The target is an archaeal HEPN domain-containing protein, or possibly one domain of it.

Target sequence: MMDAAEEQRMLEQKVGKALEEARAKLDLAMDNLSKGGTDSVKKVWLAEEASEYCSLLYSLTYGLEDEDPPVPVRKRNAEPTSLVHESSESLRRATELRGKSPLEGYQYLRTAVYKLRQAHHILEKAGTKRR

The binder is a 125-residue nanobody, starting from this sequence: QVQLVESGGGSVQAGGSLRLSCAASGQTSSLAAMGWFRQAPGKEREGVAALMTYNGRTYYADSVKGRFTVSLDNAKNTVYLQMNSLKPEDTALYYCAANPQPTRFYLSPSLYAYWGQGTQVTVSA

Co-folded model of the target and the binder:
């Protein structure tokens, strides 16, 4: 039977891998947007999904599932590319804070998720209007 | 580096009360979890109560719920364990422990990095 210290280490390794995957999908979304955004709705949605999974796993790993960190107020003129870049920065900060200040890291992770959701909704609406 | 020093142990009759203190010194601003553990002779060390410093939430072993209360004085970097309605089975060496990260396994001794030397609590029938 795995003891609690081993379970914690395995959960933390899974969080690390989930953070890496979310960042990779964010990179793909940013690259797609820089090249005209022809697949941006899908790429941003995949980054949002990976970040949401990471957020859930992170909260379970550090016992933060009952926390409800504040999210930033949406800017009126927010553009999807800016939101995706801000999400990438927030995810980087969450990665840096994981082993040092997990609650603050979780706040950045929730921020990244919410900004990706905003970007996805904006891109999705723009796509439907063109049709 | 964090140092933990317990005090307040002693002998008491069943039904009595004791309050343990644990003063933390050193790099205490980085601590996320603080707790109390106990070990009776011939038994494994077990979690009694824990407190997460960043949100103030507390956790208790079932055997002490309703009788023990853990609390933190941030200004003094001191965690307390108020023990009421003491029973002979509460007799043990009580340890203060702390960890720089929060954990889901908040009553597991293996998740705590810093330990005090312990203070004896003896409850006579």
């Amino acid at each position: 039977m795995m003891d609690a210290a081993e379970e914690q280490r395995m959960l933390e390794q899974k969080v690390g891998k989930a953070l890496e995957e979310a960042r990779a999908k964010l990179d793909l979304a940013m690259d797609n947007l820089s090249k005209g955004g022809t697949d941006s709705v899908k790429k941003v949605w995949l980054a949002e999904e990976a970040s949401e999974y990471c957020s859930l796993l992170y909260s379970l790993t550090y016992g933060l599932e009952d926390e409800d960190p504040p999210v930033p107020v949406r800017k009126r003129n927010a553009e999807p590319t800016s939101l995706v870049h801000e999400s990438s920065e927030s995810l980087r900060r969450a990665t840096e804070l994981r082993g040092k200040s997990p609650l603050e890291g979780y706040q950045y992770l929730r921020t990244a998720v919410y900004k990706l959701r905003q970007a996805h909704h904006i891109l999705e609406k723009a796509g439907t209007k063109r049709r | 580096q964090v140092q933990l020093v317990e005090s307040g142990g002693g002998s008491v009759q069943a039904g009595g009360s004791l309050r343990l203190s644990c003063a933390a010194s050193g790099q205490t601003s980085s601590l996320a979890a603080m707790g109390w553990f106990r070990q009776a002779p011939g038994k494994e060390r077990e979690g009694v109560a824990a407190l997460m410093t960043y949100n103030g939430r507390t956790y208790y072993a079932d055997s002490v719920k309703g009788r023990f209360t853990v609390s933190l004085d941030n200004a003094k970097n001191t965690v307390y364990l108020q023990m009421n309605s003491l029973k002979p089975e509460d007799t043990a060496l009580y340890y203060c422990a702390a960890n720089p990260q929060p954990t889901r396994f908040y009553l597991s001794p293996s998740l705590y990095a810093y330990w005090g030397q312990g203070t004896q609590v003896t409850v006579s029938a």

The site includes a helical face running from target Ala4 to Leu11, a helix end and acidic loop from Leu60 to Glu67, and a patch around Gly99, Pro102 and Leu103. The nanobody reaches it with two loops, CDR2 and CDR3. Numbering runs sequentially along each chain, without an antibody scheme.

All structures and outcomes here are a model's predictions, plausible but unverified by experiment. Each design is built on, and compared with, the best so far, called the parent.

## Design 1: R57Y

Should R57Y be avoided?

Prediction: Yes, binding drops.

In CDR2, Arg57 forms a salt bridge with target Glu67, rests against Asp66 and hydrogen-bonds to its backbone. With tyrosine, the model finds no reliable placement for the binder. The positive charge probably matters beside this acidic loop.

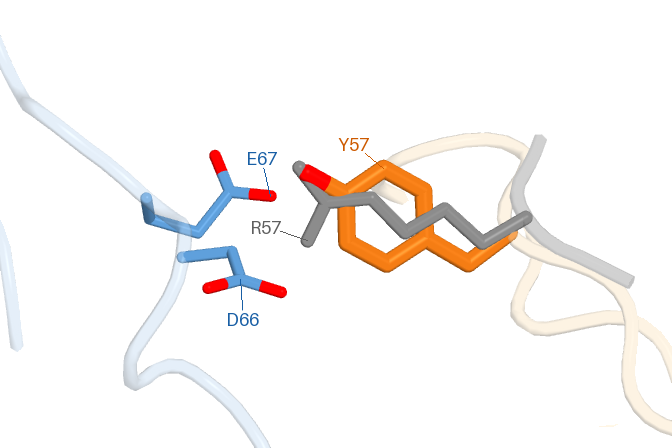
R57Y beside target Asp66 and Glu67, with the old side chain gray, the new one orange and target residues blue. The close-ups each come from a single predicted structure, whose polar contacts are dashed; a bond that most other predictions lack is treated as absent in the text.

## Design 2: T103W/S110P/L111G

Would T103W/S110P/L111G tighten or loosen the grip on the target?

Prediction: Loosen it.

In CDR3, Thr103 hydrogen-bonds to target Gln8, Ser110 grazes Ala4 and Ala5, and Leu111 lies against all three. The mutant's position is uncertain. Tryptophan adds bulk, proline constrains the backbone and glycine removes a packing surface, so any could be responsible.

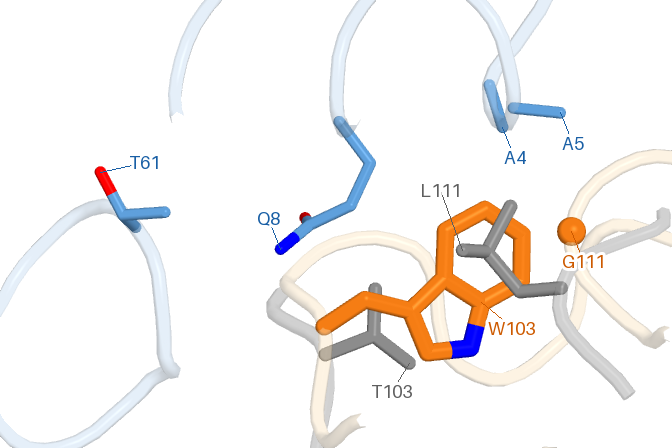
T103W and L111G with target Ala4, Ala5, Gln8 and Thr61.

## Design 3: R104K/S110F

Can you tell whether R104K/S110F tends to improve or spoil binding?

Prediction: It tends to spoil it.

Binder Arg104 leans on target Leu60, hydrogen-bonds to its backbone and pairs with Glu65. No dependable complex emerges after the change. Lysine keeps the charge but lacks arginine's broad hydrogen-bonding tip, while phenylalanine at 110 might crowd the helix.

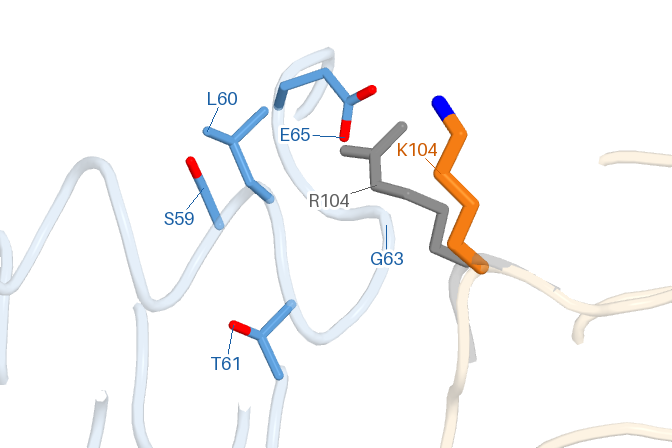
R104K, laid onto the parent's pose, near target Leu60, Thr61 and Glu65.

## Design 4: P100G/P102E/L111I

What is the impact of P100G/P102E/L111I on binding strength?

Prediction: Binding strength decreases.

Binder Pro102 sits against the target's Tyr62 and Pro102, Leu111 covers the helical face, and Pro100 has no steady contact. The mutant cannot be placed with confidence. Losing two prolines may slacken CDR3, though the three mutations cannot be separated.

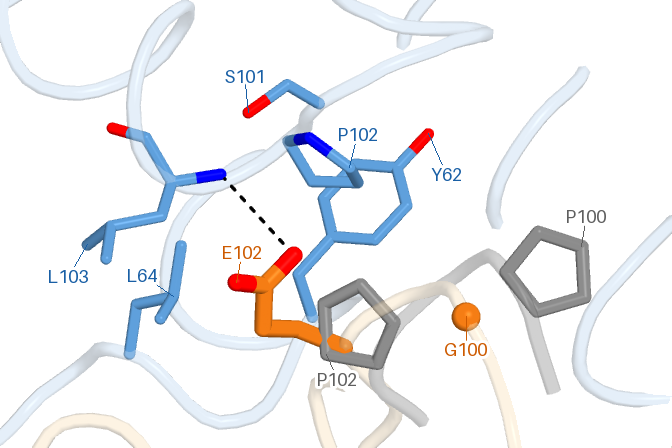
P102E and P100G near target Tyr62, Leu64, Pro102 and Leu103.

## Design 5: R57L

Does R57L give better affinity than the parent has?

Prediction: No, poorer affinity.

Leucine can supply neither arginine's salt bridge to target Glu67 nor its hydrogen bond to Asp66, and the binding geometry is unresolved. Two uncharged replacements now suggest that this position needs its charge.

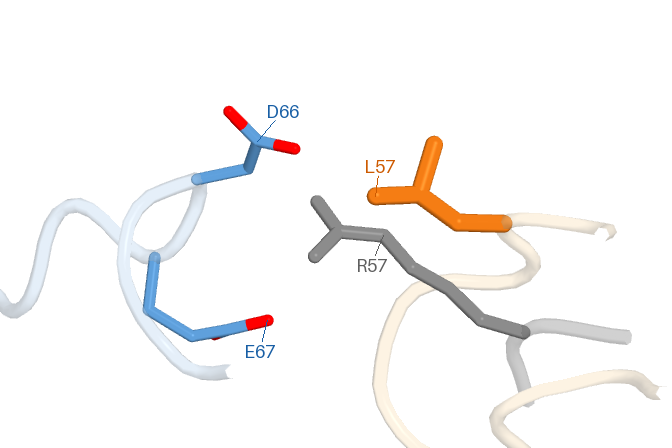
R57L beside target Asp66 and Glu67.

## Design 6: Y106R

Should Y106R be avoided?

Prediction: No, it boosts binding.

Tyr106 in CDR3 has no steady partner, whereas arginine hydrogen-bonds to the backbone of target Gly63. There is a price: binder Arg57 loses its hydrogen bond to Asp66, and Arg104 its hydrogen bond to Leu60 and salt bridge with Glu65. The new bond and added charge near the acidic loop presumably outweigh this. This design becomes the parent.

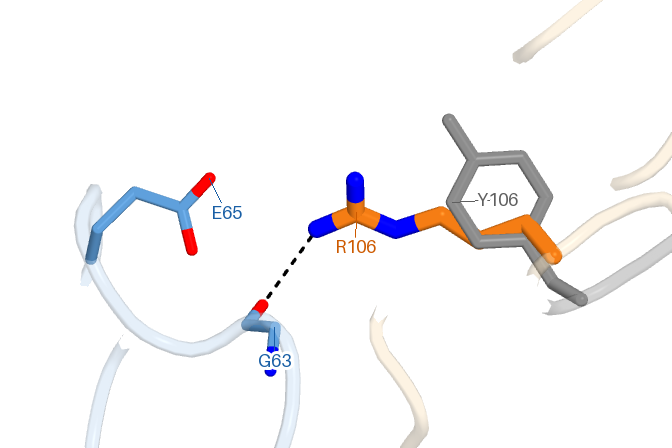
Y106R with target Gly63 and Glu65.

## Design 7: F105G

Would F105G tighten or loosen the grip?

Prediction: Loosen it greatly.

Phe105 in CDR3 spreads its ring across target Ala4, Glu7, Gln8 and Leu11. Glycine has no side chain to cover that surface, and the binder finds no convincing seat. This parent appears to rely on the ring as an anchor.

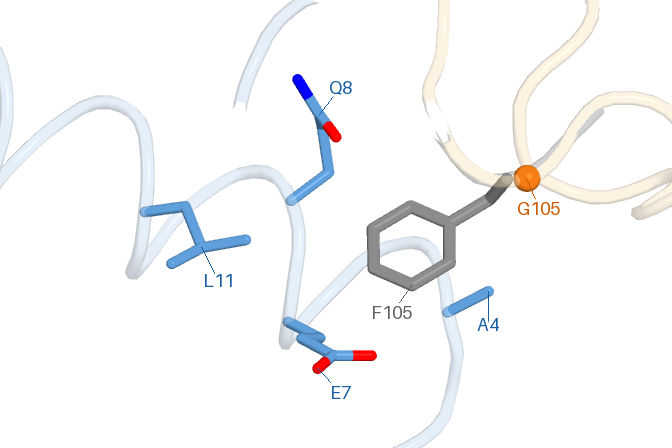
F105G with target Ala4, Glu7, Gln8 and Leu11.

## Design 8: P102D/R106S

Would you say P102D/R106S tends to improve or spoil binding?

Prediction: It tends to spoil it badly.

Binder Pro102 nestles against target Tyr62, Leu64 and Pro102, while Arg106 bonds to Gly63. The mutant's contacts are uncertain. Aspartate probably suits that nonpolar patch poorly, and serine is likely too short to replace arginine.

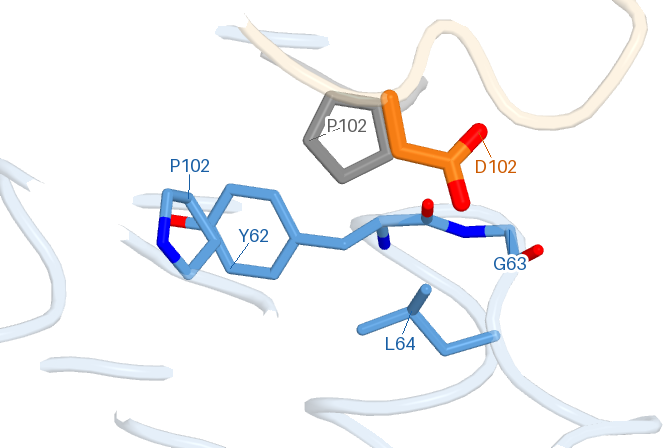
P102D, laid onto the parent's pose, with target Tyr62, Gly63, Leu64 and Pro102.

## Design 9: Q101N/L111I

What does Q101N/L111I do to binding strength?

Prediction: Binding strength increases.

In CDR3, the shorter Asn101 still touches target Pro102 but loses glutamine's hydrogen bond to the Gly99 backbone. Ile111 keeps target Ala4 and Gln8 and gives up Ala5. These contacts do not explain the gain. Both mutations are carried forward.

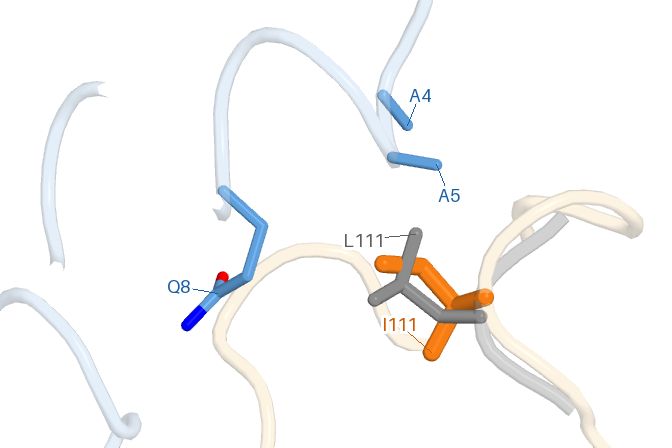
L111I with target Ala4, Ala5 and Gln8.

## Design 10: S108E/I111L/A113D

Does S108E/I111L/A113D give better affinity than the parent has?

Prediction: No, far poorer affinity.

In the parent's CDR3, Ser108 brushes target Ala4, Ile111 rests on Ala4 and Gln8, and Ala113 has no steady contact. The model cannot settle on a complex for the mutant. Two added negative charges may be unwelcome near an acidic site, and the return to leucine may also cost something.

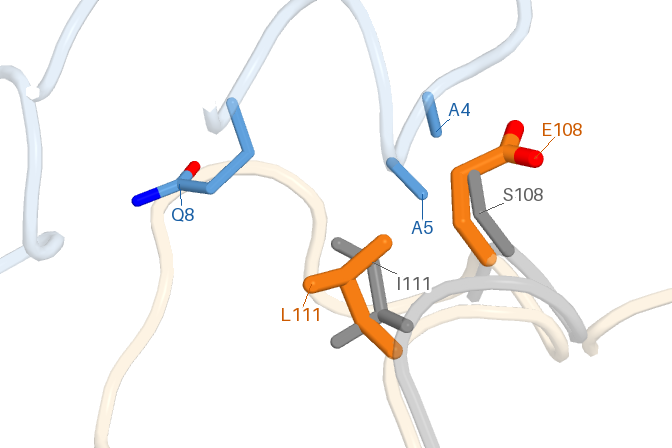
I111L and S108E with target Ala4, Ala5 and Gln8.

## Design 11: M52R/S108E/I111L

Should M52R/S108E/I111L be avoided?

Prediction: Yes, binding drops sharply.

Met52 in CDR2 has no steady partner, but Arg52 hydrogen-bonds to the target's Gly63 backbone. Glu108 settles against target Ala4, while Leu111 trades Ala4 for Ala5. Elsewhere, binder Tyr54 loses its packing with Leu64, binder Pro102 loses Tyr62, and Thr103 exchanges its Gln8 hydrogen bond for simple packing. These scattered losses may outweigh the gains.

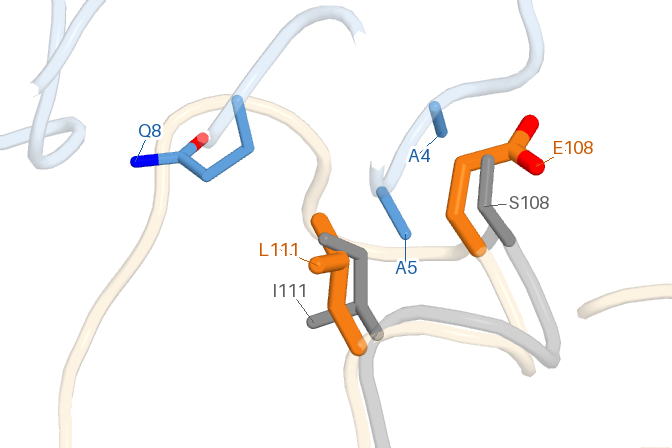
I111L and S108E beside target Ala4, Ala5 and Gln8.

## Design 12: M52R/I111L

Would M52R/I111L tighten or loosen the grip?

Prediction: Loosen it greatly.

Arg52 bonds to the backbones of target Tyr62 and Gly63, Leu111 adds contact with Ala5, and binder Arg106 gains a salt bridge with Glu65. Against this, binder Tyr54 again loses Leu64. That loss may matter, but the contacts hardly explain so large a decline.

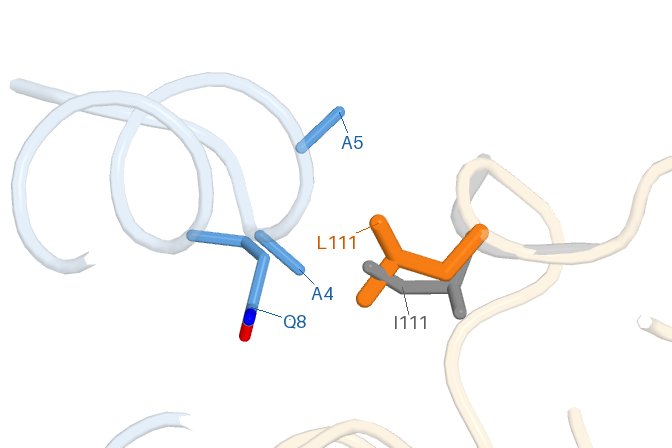
I111L with target Ala4, Ala5 and Gln8.

## Design 13: M52R

Can you tell whether M52R alone tends to improve or spoil binding?

Prediction: It tends to spoil it.

Arginine again gains a hydrogen bond to the target's Gly63 backbone, perhaps too little to repay drawing a charged group out of water. The decline is smaller than in Design 12, suggesting that isoleucine suits position 111 better than leucine, at least alongside Arg52.

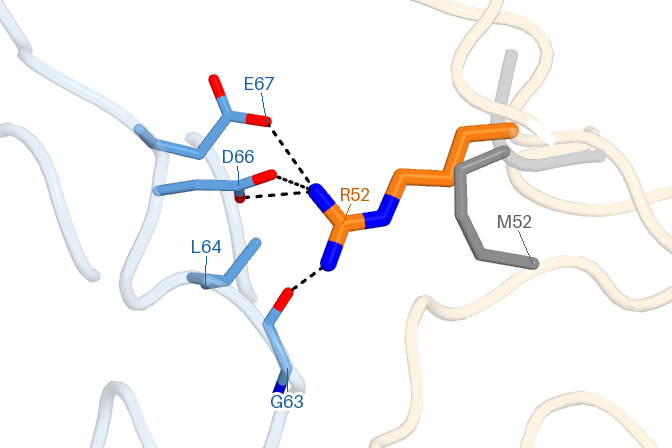
M52R with target Gly63, Leu64, Asp66 and Glu67.

## Design 14: R104K/R106L

What is the impact of R104K/R106L on binding strength?

Prediction: Binding strength decreases.

In this parent Arg104 only skims target Gln8, Leu11 and Leu60 through Gly63, and lysine does likewise. Leu106 loses arginine's hydrogen bond to Gly63. That is the visible loss, although lysine may contribute too.

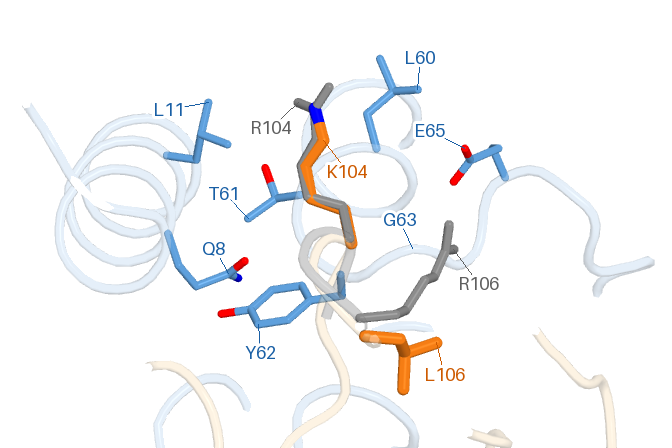
R104K and R106L with target Gln8, Leu11, Leu60 through Gly63, and Glu65.

## Design 15: M52R/F105G/S108E

Does M52R/F105G/S108E give better affinity than the parent has?

Prediction: Yes, better affinity.

Gly105 gives up the ring's contacts and only grazes target Gln8. Glu108 presses against Ala4, and Arg52 both touches Gly63 and bonds to its backbone. Binder Tyr54 trades target Glu67 and Leu103 for Pro102 and a hydrogen bond to the Tyr62 backbone. Binder Arg57 loses its Asp66 packing but gains a salt bridge with Glu67.

M52R and F105G are each unfavorable alone, so the mutations appear to depend on their context. Perhaps removing the ring lets CDR2 settle differently. All three are carried forward.

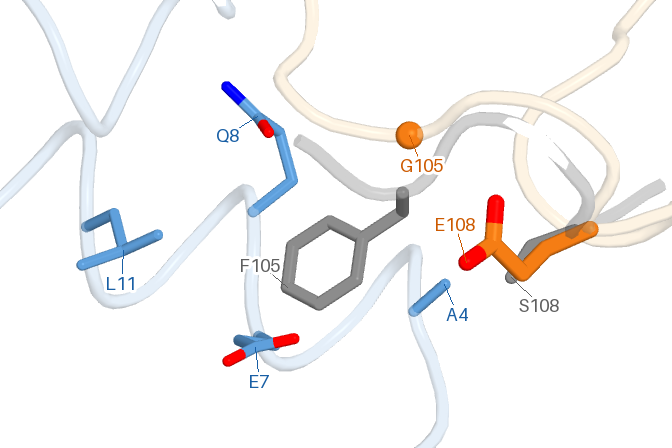
F105G and S108E with target Ala4, Glu7, Gln8 and Leu11.

## Design 16: P102L

Should P102L be avoided?

Prediction: Not necessarily; it is about neutral.

Leucine keeps proline's contact with target Tyr62 but loses target Gly99 and Pro102. Binder Tyr54 shifts from Tyr62 and Leu64 to Glu67 and Leu103, and Arg52 loses its Gly63 packing. The changes seem to cancel, and the parent stays.

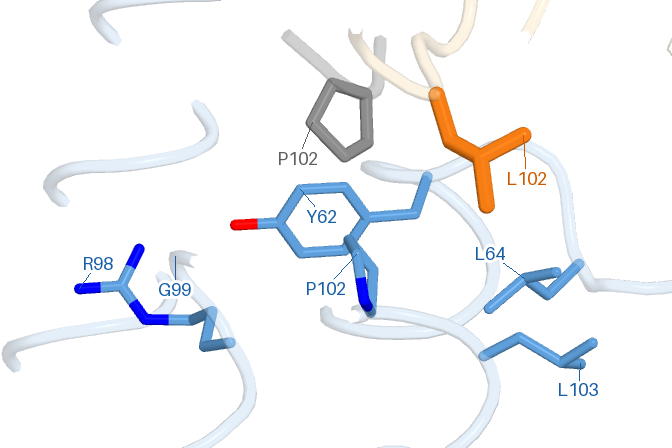
P102L with target Tyr62, Leu64, Gly99, Pro102 and Leu103.

## Design 17: N101Q

Would N101Q tighten or loosen the grip?

Prediction: Tighten it.

Asn101 now has no steady contact, and the longer glutamine just reaches target Gly99. Binder Arg104 also regains its hydrogen bond to the Leu60 backbone, so the benefit may come through the positioning of CDR3. This return to the starting residue is kept.

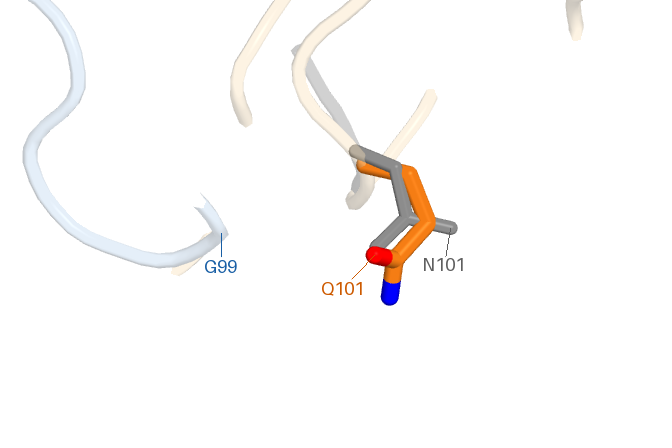
N101Q beside target Gly99.

## Design 18: Y54F/R104I/S110T

Would you say Y54F/R104I/S110T tends to improve or spoil binding?

Prediction: It tends to spoil it badly.

Binder Arg104 now pairs with target Glu7, lies against Leu11 and Leu60, and bonds to the Leu60 backbone, while its own backbone bonds to Gln8 and Thr61. Binder Tyr54 and Ser110 bond to the backbones of Tyr62 and Ala5, respectively. The mutant has no trustworthy placement. Losing arginine's charge and reach is a plausible cause, but so are phenylalanine's missing hydroxyl and threonine's extra bulk.

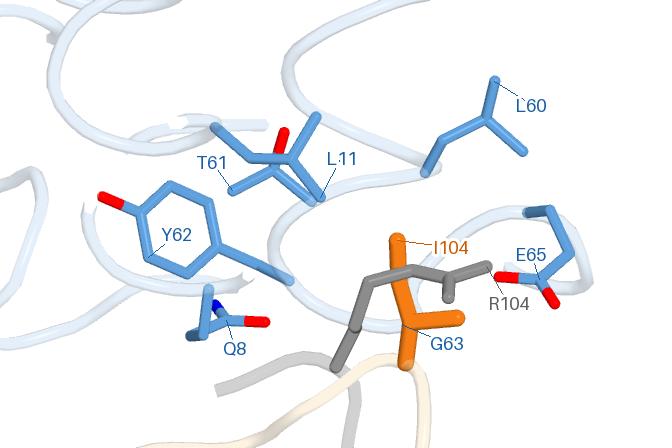
R104I with target Gln8, Leu11, Leu60 through Gly63, and Glu65.

## What the target wants

Design 17 is the best overall, with a confidently modelled interface and far better predicted binding than the start. Its net mutations are M52R/F105G/Y106R/S108E/L111I.

Final sequence: QVQLVESGGGSVQAGGSLRLSCAASGQTSSLAAMGWFRQAPGKEREGVAALRTYNGRTYYADSVKGRFTVSLDNAKNTVYLQMNSLKPEDTALYYCAANPQPTRGRLEPSIYAYWGQGTQVTVSA

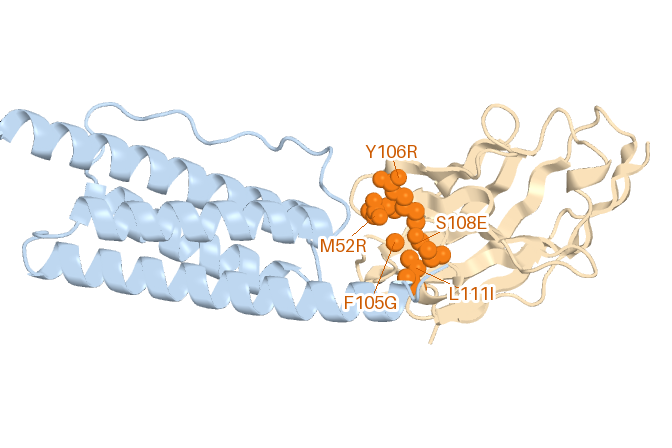
The final complex, with the target pale blue, the binder pale orange and side chains that differ from the start as orange spheres.

At the target's acidic loop, the predictions favor positive charge and hydrogen-bond donors. Binder Arg57 and Asn55 engage Glu67, while Tyr54 and Arg52 bond to the backbone at Tyr62 and Gly63. Arg106 helps when introduced, although it is not among the final contacts.

Along the helices, they favor binder Arg104 spanning target Glu7, Leu11 and Leu60, with Thr103 against Gln8, Ser110 bonding to Ala5, and Glu108 and Ile111 against Ala4. Near target Tyr62 and Gly99, they favor nonpolar proline or leucine at binder position 102 and, in the final setting, glutamine at 101.

They disfavor uncharged replacements for Arg57. Designs that replace Arg104 or Arg106, or put an acid at 102, also fare worse, though always with other mutations present. Arg52 and Gly105 are favored only when they arrive together with Glu108, so the predictions argue against introducing either alone.